# Editing a nanobody against a small zinc finger protein

The surface this nanobody covers is mostly loops, with a few strand residues, and it mixes tryptophans and histidines with charged side chains. It belongs to a small CPxCG-related zinc finger protein from Actinomycetes, and the sequence shown may be one domain of that protein.

Target: MGEDWRLTGQEASLVGRPLRLARWVPYRPGWDHDHCEFCWAEISDDETSHADFSEAWVTADDNRTWVCPACFDDFRGRFGWTIVT

Starting nanobody: EVQLVESGGGLVQAGGSLRLSCAASGRTSSITDYGWFRQAPGKERTFVARIIWSTGDTYYADSVKGRFTISRDNAKNTVYLQMNSLKPEDTAIYYCAALVLEPDYRYGLYWGQGTQVTVSS

The two are predicted to dock like this:
């Protein structure tokens, strides 16, 4: 039962994950942006485009899933993220 | 790659209705989610509606609940936004977006070019 449009149930895999704050870099050549898992904000290093953030939280164990700063603050209690430095 | 093309925008009187379409092409079988977002003049882009392709579950911004409906046509790889009871504050460029599962199990997010909706008093 979600009253928040950002919570669809597909994000359940993020429960308890280690997150680190990182400057965005492409995970491979040609990958030009990622997005917040919750709100779809664009996370990229392209300051001439529509990047919403160039720094955000990423799953520290695999570097695959990003969470923008606003959604990190909103959801860290619900998801129990650990901070990796 | 996936490409998205919005259509159906235009000028409409307050209280009126409009139906937006978003036609997807390319690797459309890998699309997992569609969304509609909008950007009003001088403001940041904001969420409107989202549909989970596999389940049909839908989500709406509070400002459009009861007035807007997102729906899909699986055969045409097309998603729609039915907009009823339109208000001047609904004036914006409306963007279609899609989440695509890439072969390495990462999600790519793709955007259309946008279609203008203008609601006059």
């Amino acid at each position: 039962m979600g009253e928040d449009w950002r919570l669809t149930g597909q994000e359940a895999s993020l429960v308890g994950r280690p997150l680190r704050l990182a400057r965005w870099v492409p995970y491979r050549p040609g990958w030009d942006h990622d997005h917040c898992e919750f709100c779809w904000a664009e996370i990229s290093d392209d300051e001439t485009s529509h990047a919403d953030f160039s720094e955000a939280w990423v799953t520290a164990d695999d570097n695959r899933t990003w969470v923008c700063p606003a959604c990190f603050d909103d959801f860290r209690g619900r998801f129990g993220w650990t901070i990796v430095t | 790659e996936v490409q998205l093309v919005e259509s159906g925008g235009g000028l409409v009187q307050a209280g009126g209705s409009l139906r937006l379409s978003c036609a997807a092409s390319g690797r459309t079988s890998s699309i997992t989610d569609y969304g509609w977002f909008r950007q009003a003049p001088g403001k940041e882009r904001t969420f409107v509606a989202r549909i989970i392709w596999s389940t049909g579950d839908t989500y709406y911004a509070d400002s459009v609940k009861g007035r807007f409906t997102i729906s899909r046509d699986n055969a045409k790889n097309t998603v729609y936004l039915q907009m009823n009871s339109l208000k001047p504050e609904d004036t914006a460029i409306y963007y279609c977006a899609a989440l695509v599962l890439e072969p390495d199990y990462r999600y790519g997010l793709y955007w259309g070019q946008g279609t203008q909706v203008t609601v006059s008093s």

All structures here are computer models, and all outcomes are predictions drawn from them, not measurements. Numbering runs sequentially along each chain and follows no antibody scheme. Edits are always in the binder, and each mutant is compared with the parent sequence, the best design up to that point.

## L99F

Q: What happens when Leu99 in CDR3 becomes phenylalanine?

A: Predicted binding is much weaker. Phe99 lies against the target's His35 and Trp40, just as leucine does, so the contacts do not explain the loss. The rigid ring may fit the space poorly.

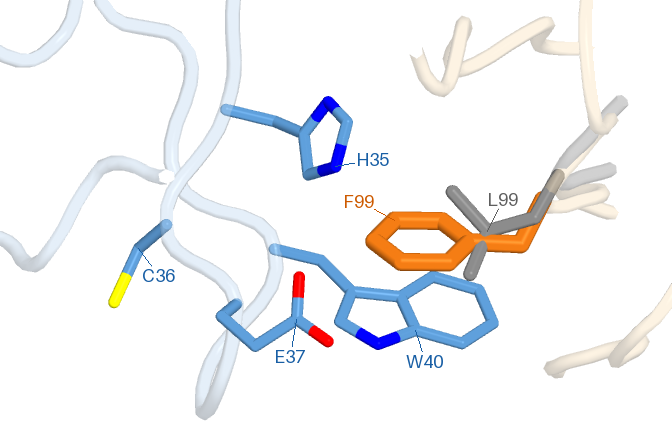
L99F near target His35, Glu37 and Trp40, with the old side chain gray, the new one orange and target residues blue. In every panel, a dashed line is a polar contact in that particular model; only those that persist from model to model count as bonds in the text.

## Y105G

Q: Does removing the Tyr105 side chain from CDR3 matter?

A: The edit is predicted to be neutral. Tyrosine and glycine both only graze the target's Arg64, so the ring seems to contribute little. The parent sequence stays.

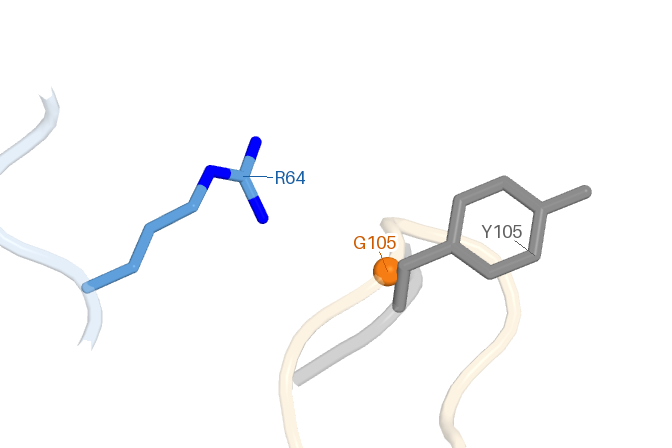
Y105G beside target Arg64.

## L99R

Q: How does arginine fare at position 99?

A: Predicted affinity is higher, and L99R is carried forward. Arg99 gives up leucine's packing with the target's His35, keeps Trp40 and forms a salt bridge with Glu37. Its long, flexible chain plausibly lets it lie along the tryptophan while reaching the acid.

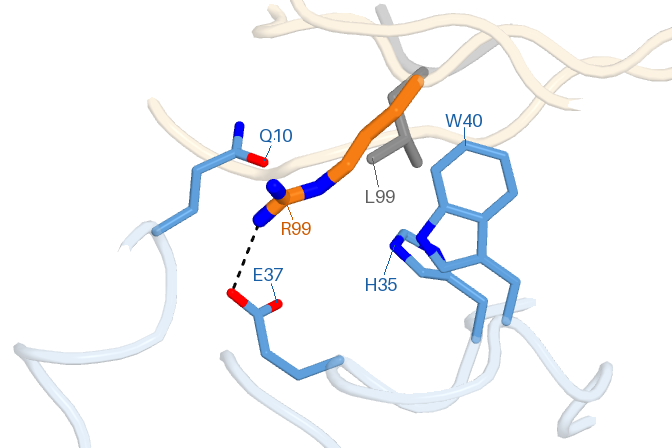
L99R among target Gln10, His35, Glu37 and Trp40.

## R106S

Q: What follows from shortening CDR3's Arg106 to serine?

A: Predicted binding is about the same, and the parent sequence stays. Serine loses packing with the target's Tyr27, Trp31 and Arg64, along with a hydrogen bond to the Asn63 backbone. Relief of like-charge repulsion with Arg64 may compensate, as may new hydrogen bonds elsewhere to target Gln10 and Trp5.

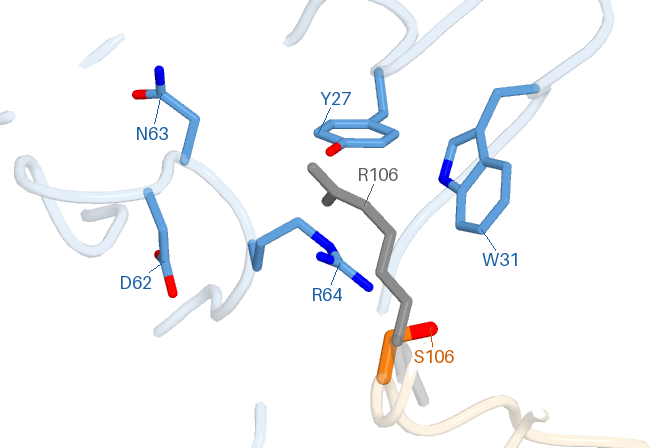
R106S near target Tyr27, Trp31, Asn63 and Arg64.

## R50I

Q: What does isoleucine do in place of Arg50 in CDR2?

A: It is expected to reduce affinity. Arg50 touches the target's Thr8 and Trp40 and hydrogen-bonds to Gln10, whereas Ile50 offers only packing with Trp5 and Trp40. Binder Ile52 and Tyr59 also lose some packing. Arginine's reach and polar tip probably matter here.

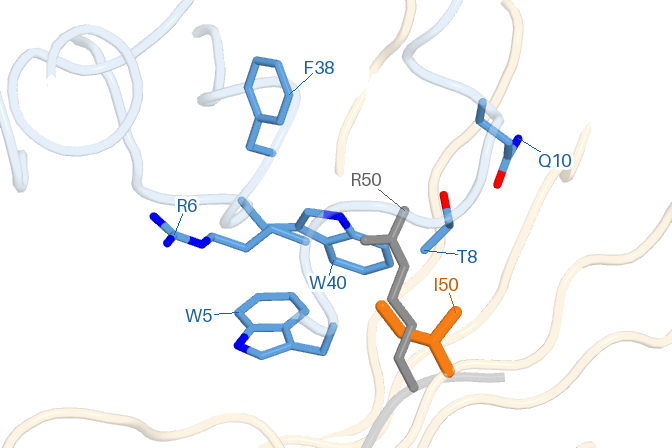
R50I with target Trp5, Thr8, Gln10 and Trp40.

## D33H/R106F/Y107L

Q: How does a histidine in CDR1 combine with two hydrophobic edits in CDR3?

A: This mutant is far inferior by the score. In the parent sequence, Asp33 rests on the target's Trp40, and Arg106 on Tyr27, Trp31 and Arg64, while Tyr107 is peripheral. The mutant cannot be placed reliably on the target, so its contacts are unknown and no single edit can be blamed.

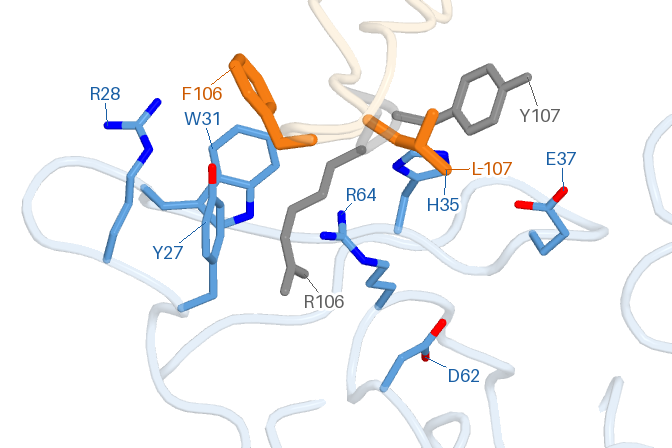
R106F and Y107L overlaid on the parent's pose, near target Tyr27, Trp31, His35 and Arg64.

## Y34W/R50H/D104S

Q: What comes of one edit in each CDR?

A: Predicted affinity is much lower. Position 34 still only brushes the target's Trp40. His50 keeps the packing with Thr8 and Trp40 but lacks arginine's hydrogen bond to Gln10. Ser104 still bonds to target Tyr27, but the backbone hydrogen bond with Arg64 disappears. Losing Arg50 may contribute, given R50I, though the effects cannot be separated.

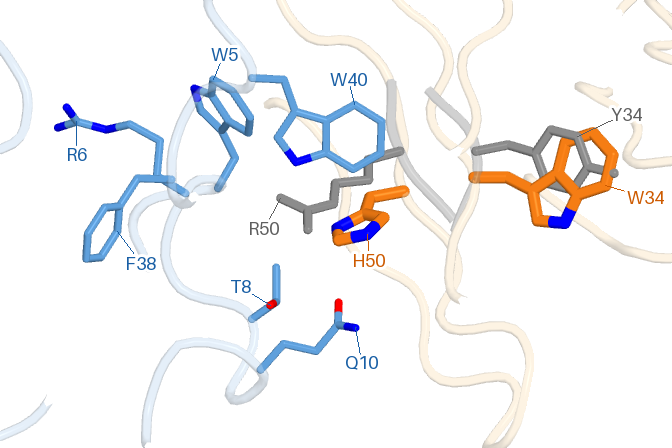
R50H and Y34W near target Thr8, Gln10 and Trp40.

## R50Y/R99H/E102W

Q: What if rings replace charged side chains in CDR2 and CDR3?

A: The combination is predicted to be strongly deleterious. It removes the arginines that bond to the target's Gln10 and Glu37, and puts a bulky tryptophan where Glu102 meets target Trp31. The model finds no trustworthy binding arrangement, so lost polar contacts and crowding are only possible causes.

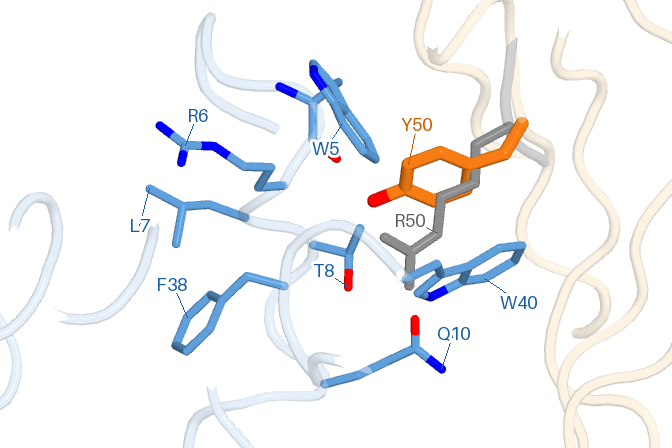
R50Y overlaid on the parent's pose, among target Trp5, Thr8, Gln10 and Trp40.

## G108F

Q: What is the effect of giving CDR3's Gly108 a phenyl ring?

A: The edit is expected to enhance affinity, and it joins L99R in the parent sequence. Glycine hardly reaches the target, while Phe108 packs against its Trp31 and His33, apparently covering aromatic surface that was unused. Elsewhere, binder Asp104 gains packing with target Tyr27, and binder Phe37 loses it with Trp5.

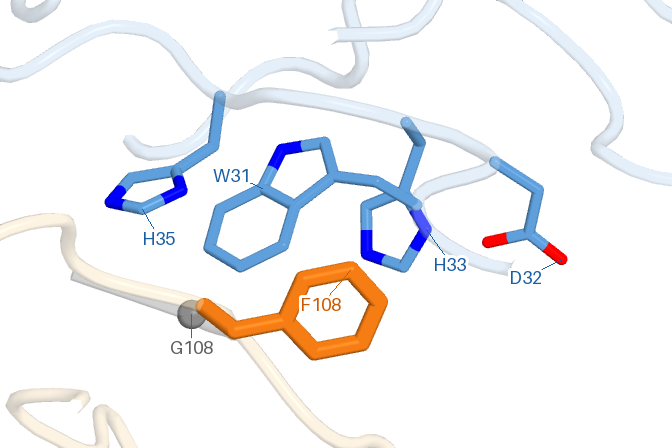
G108F beside target Trp31, His33 and His35.

## Y107F

Q: Does the hydroxyl of Tyr107 in CDR3 make a difference?

A: Predicted affinity is essentially unchanged. Either ring only skims the target's Trp31 and His35, and the lost touch on Asp34 is faint. The parent sequence stays.

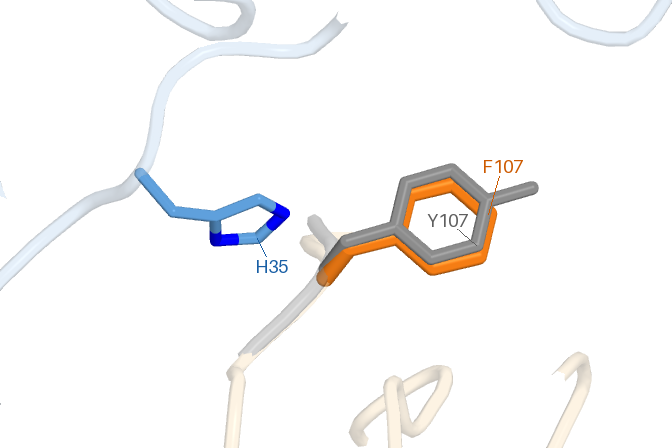
Y107F next to target His35.

## Y34N/Y105R/F108Y

Q: How do more polar side chains fare in CDR1 and CDR3?

A: The mutant is level with the parent sequence by the score and is not adopted. Positions 34 and 105 remain marginal. Tyr108 preserves the packing with target Trp31 and His33 and adds hydrogen bonds to Asp32 and His33. These may merely replace bonds to water, or the other edits may offset them.

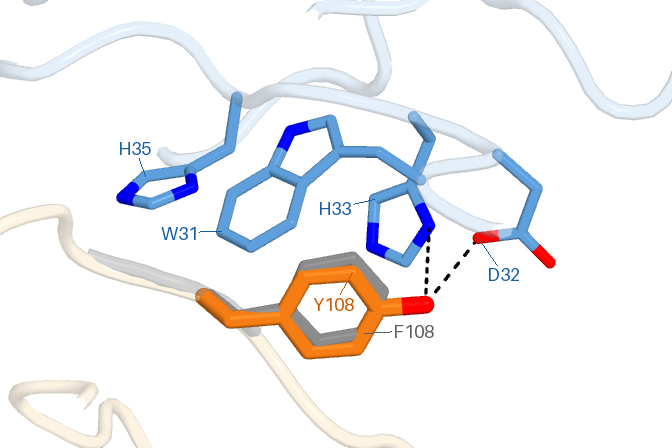
F108Y with target Trp31, Asp32, His33 and His35.

## D33G/Y105G/Y107F

Q: What happens when glycine at CDR1 position 33 accompanies two CDR3 edits tried earlier?

A: Predicted binding is stronger, and all three edits are carried forward. Gly33 gives up aspartate's packing with the target's Trp40, while positions 105 and 107 stay peripheral. Binder Thr32 gains a backbone hydrogen bond to target Gln10, and Arg50 trades Thr8 and Gln10 for packing and a backbone bond at Trp5.

Glycine may let CDR1 settle differently. However, although the other two edits were neutral singly, D33G is never tested alone, so the credit belongs to the set.

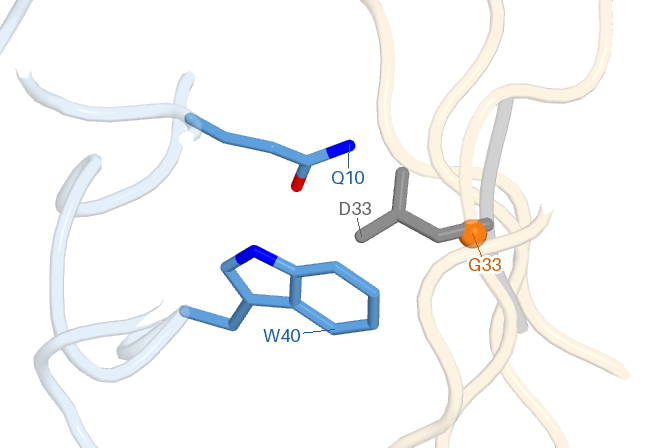
D33G near target Gln10 and Trp40.

## D104E

Q: What does lengthening Asp104 in CDR3 do?

A: It is predicted to be neutral. Glu104 gains a salt bridge with the target's Arg28 but loses the hydrogen bond to Tyr27, while packing with Tyr27 and the backbone bond with Arg64 persist. The exchange looks even, and Asp104 stays.

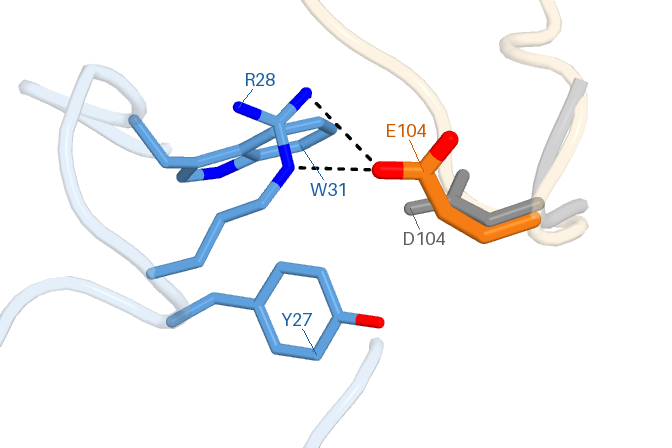
D104E beside target Tyr27, Arg28 and Trp31.

## G35R/R99Y/L109Q

Q: How does an arginine in CDR1 work with tyrosine and glutamine in CDR3?

A: The mutant is expected to reduce affinity sharply. It adds bulk at Gly35 near the target's Trp40, removes Arg99's salt bridge with Glu37, and puts a polar group where Leu109 meets target His35 and Trp40. Any of these could be costly, but the modeled complex is too uncertain to say which.

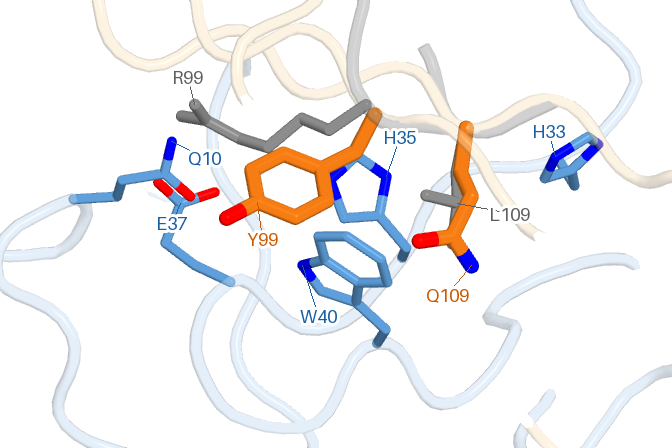
R99Y and L109Q overlaid on the parent's pose, near target His35, Glu37 and Trp40.

## I52V/Y59F/L109I

Q: What do conservative edits in CDR2 and CDR3 produce?

A: Predicted affinity is lower. Each keeps its target partners: Thr8 and Gln10 for Val52, Trp5 and Thr8 for Phe59, and His33, His35 and Trp40 for Ile109. The unedited Arg50, however, loses its hydrogen bond to the target's Trp5 backbone. Small changes of shape may loosen the fit.

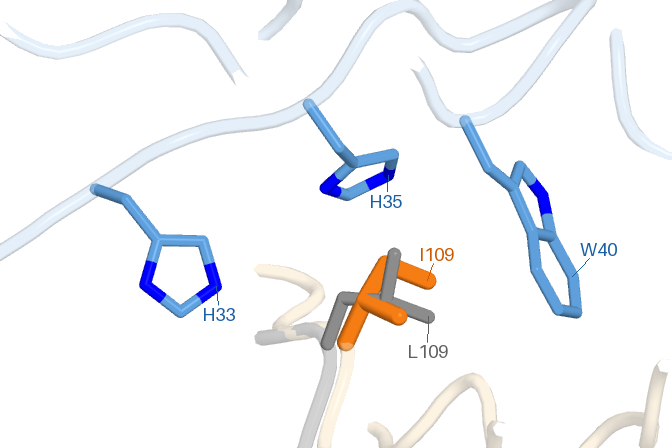
L109I against target His33, His35 and Trp40.

## R50H/I52L/Y59F

Q: What if all the edits fall in CDR2?

A: This mutant is inferior by the score. Leu52 and Phe59 keep their partners, and His50 still lies against the target's Trp5 and Trp40. Arginine's hydrogen bonds to the Trp5 and Phe38 backbone are gone, as is binder Thr32's bond to Gln10. Histidine may be too short, though the other edits could share the cost.

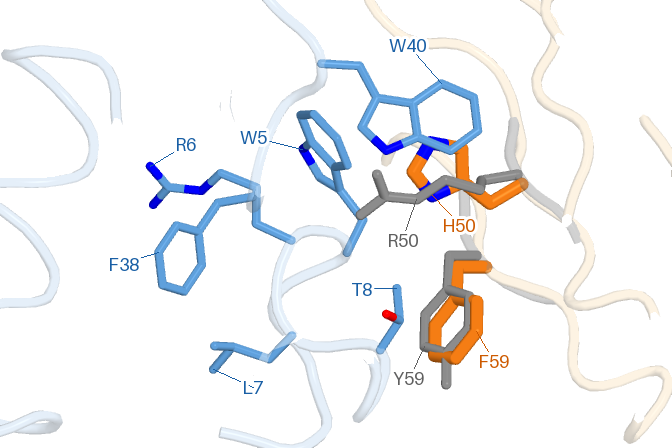
R50H and Y59F near target Trp5, Thr8, Phe38 and Trp40.

## D104N

Q: What happens when Asp104 loses its charge?

A: Predicted binding hardly changes, and the parent sequence stays. Asn104 drops its contacts with the target's Tyr27 but retains the backbone hydrogen bond with Arg64, suggesting that neither the charge nor the Tyr27 contact is essential.

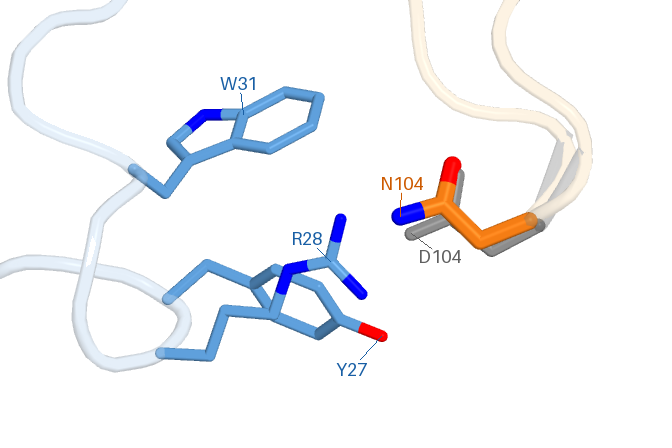
D104N near target Tyr27, Arg28 and Trp31.

## The resulting design

The best design carries D33G/L99R/Y105G/Y107F/G108F. It is far superior to the start by the score, and its interface is modeled with confidence.

Final nanobody: EVQLVESGGGLVQAGGSLRLSCAASGRTSSITGYGWFRQAPGKERTFVARIIWSTGDTYYADSVKGRFTISRDNAKNTVYLQMNSLKPEDTAIYYCAARVLEPDGRFFLYWGQGTQVTVSS

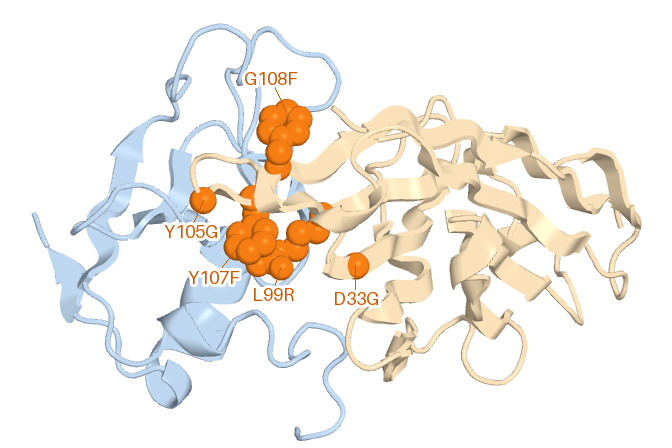
The whole final complex, with the target pale blue, the binder pale orange and side chains that differ from the start as orange spheres.

## What this target wants

The predictions favor surrounding the target's Trp40 with binder Phe37, Arg50, Ala97, Arg99 and Leu109. At position 99 they favor arginine, which combines packing with a salt bridge to target Glu37. At position 50 they favor it again, here bonding to the target backbone at Trp5 and Phe38.

Position 108 appears to suit an aromatic ring against target Trp31 and His33. Binder Phe47, Ile52 and Tyr59 cover the patch formed by target Trp5, Thr8 and Gln10. Glycine at 33 is favored within its tested combination, while positions 104 to 107 each tolerate at least one single edit.

The predictions argue against phenylalanine at 99 and against replacing Arg50, since every mutant that does so scores lower. Even conservative edits at 52, 59 and 109 are unfavorable together. Finally, a new hydrogen bond or salt bridge does not by itself guarantee higher predicted affinity.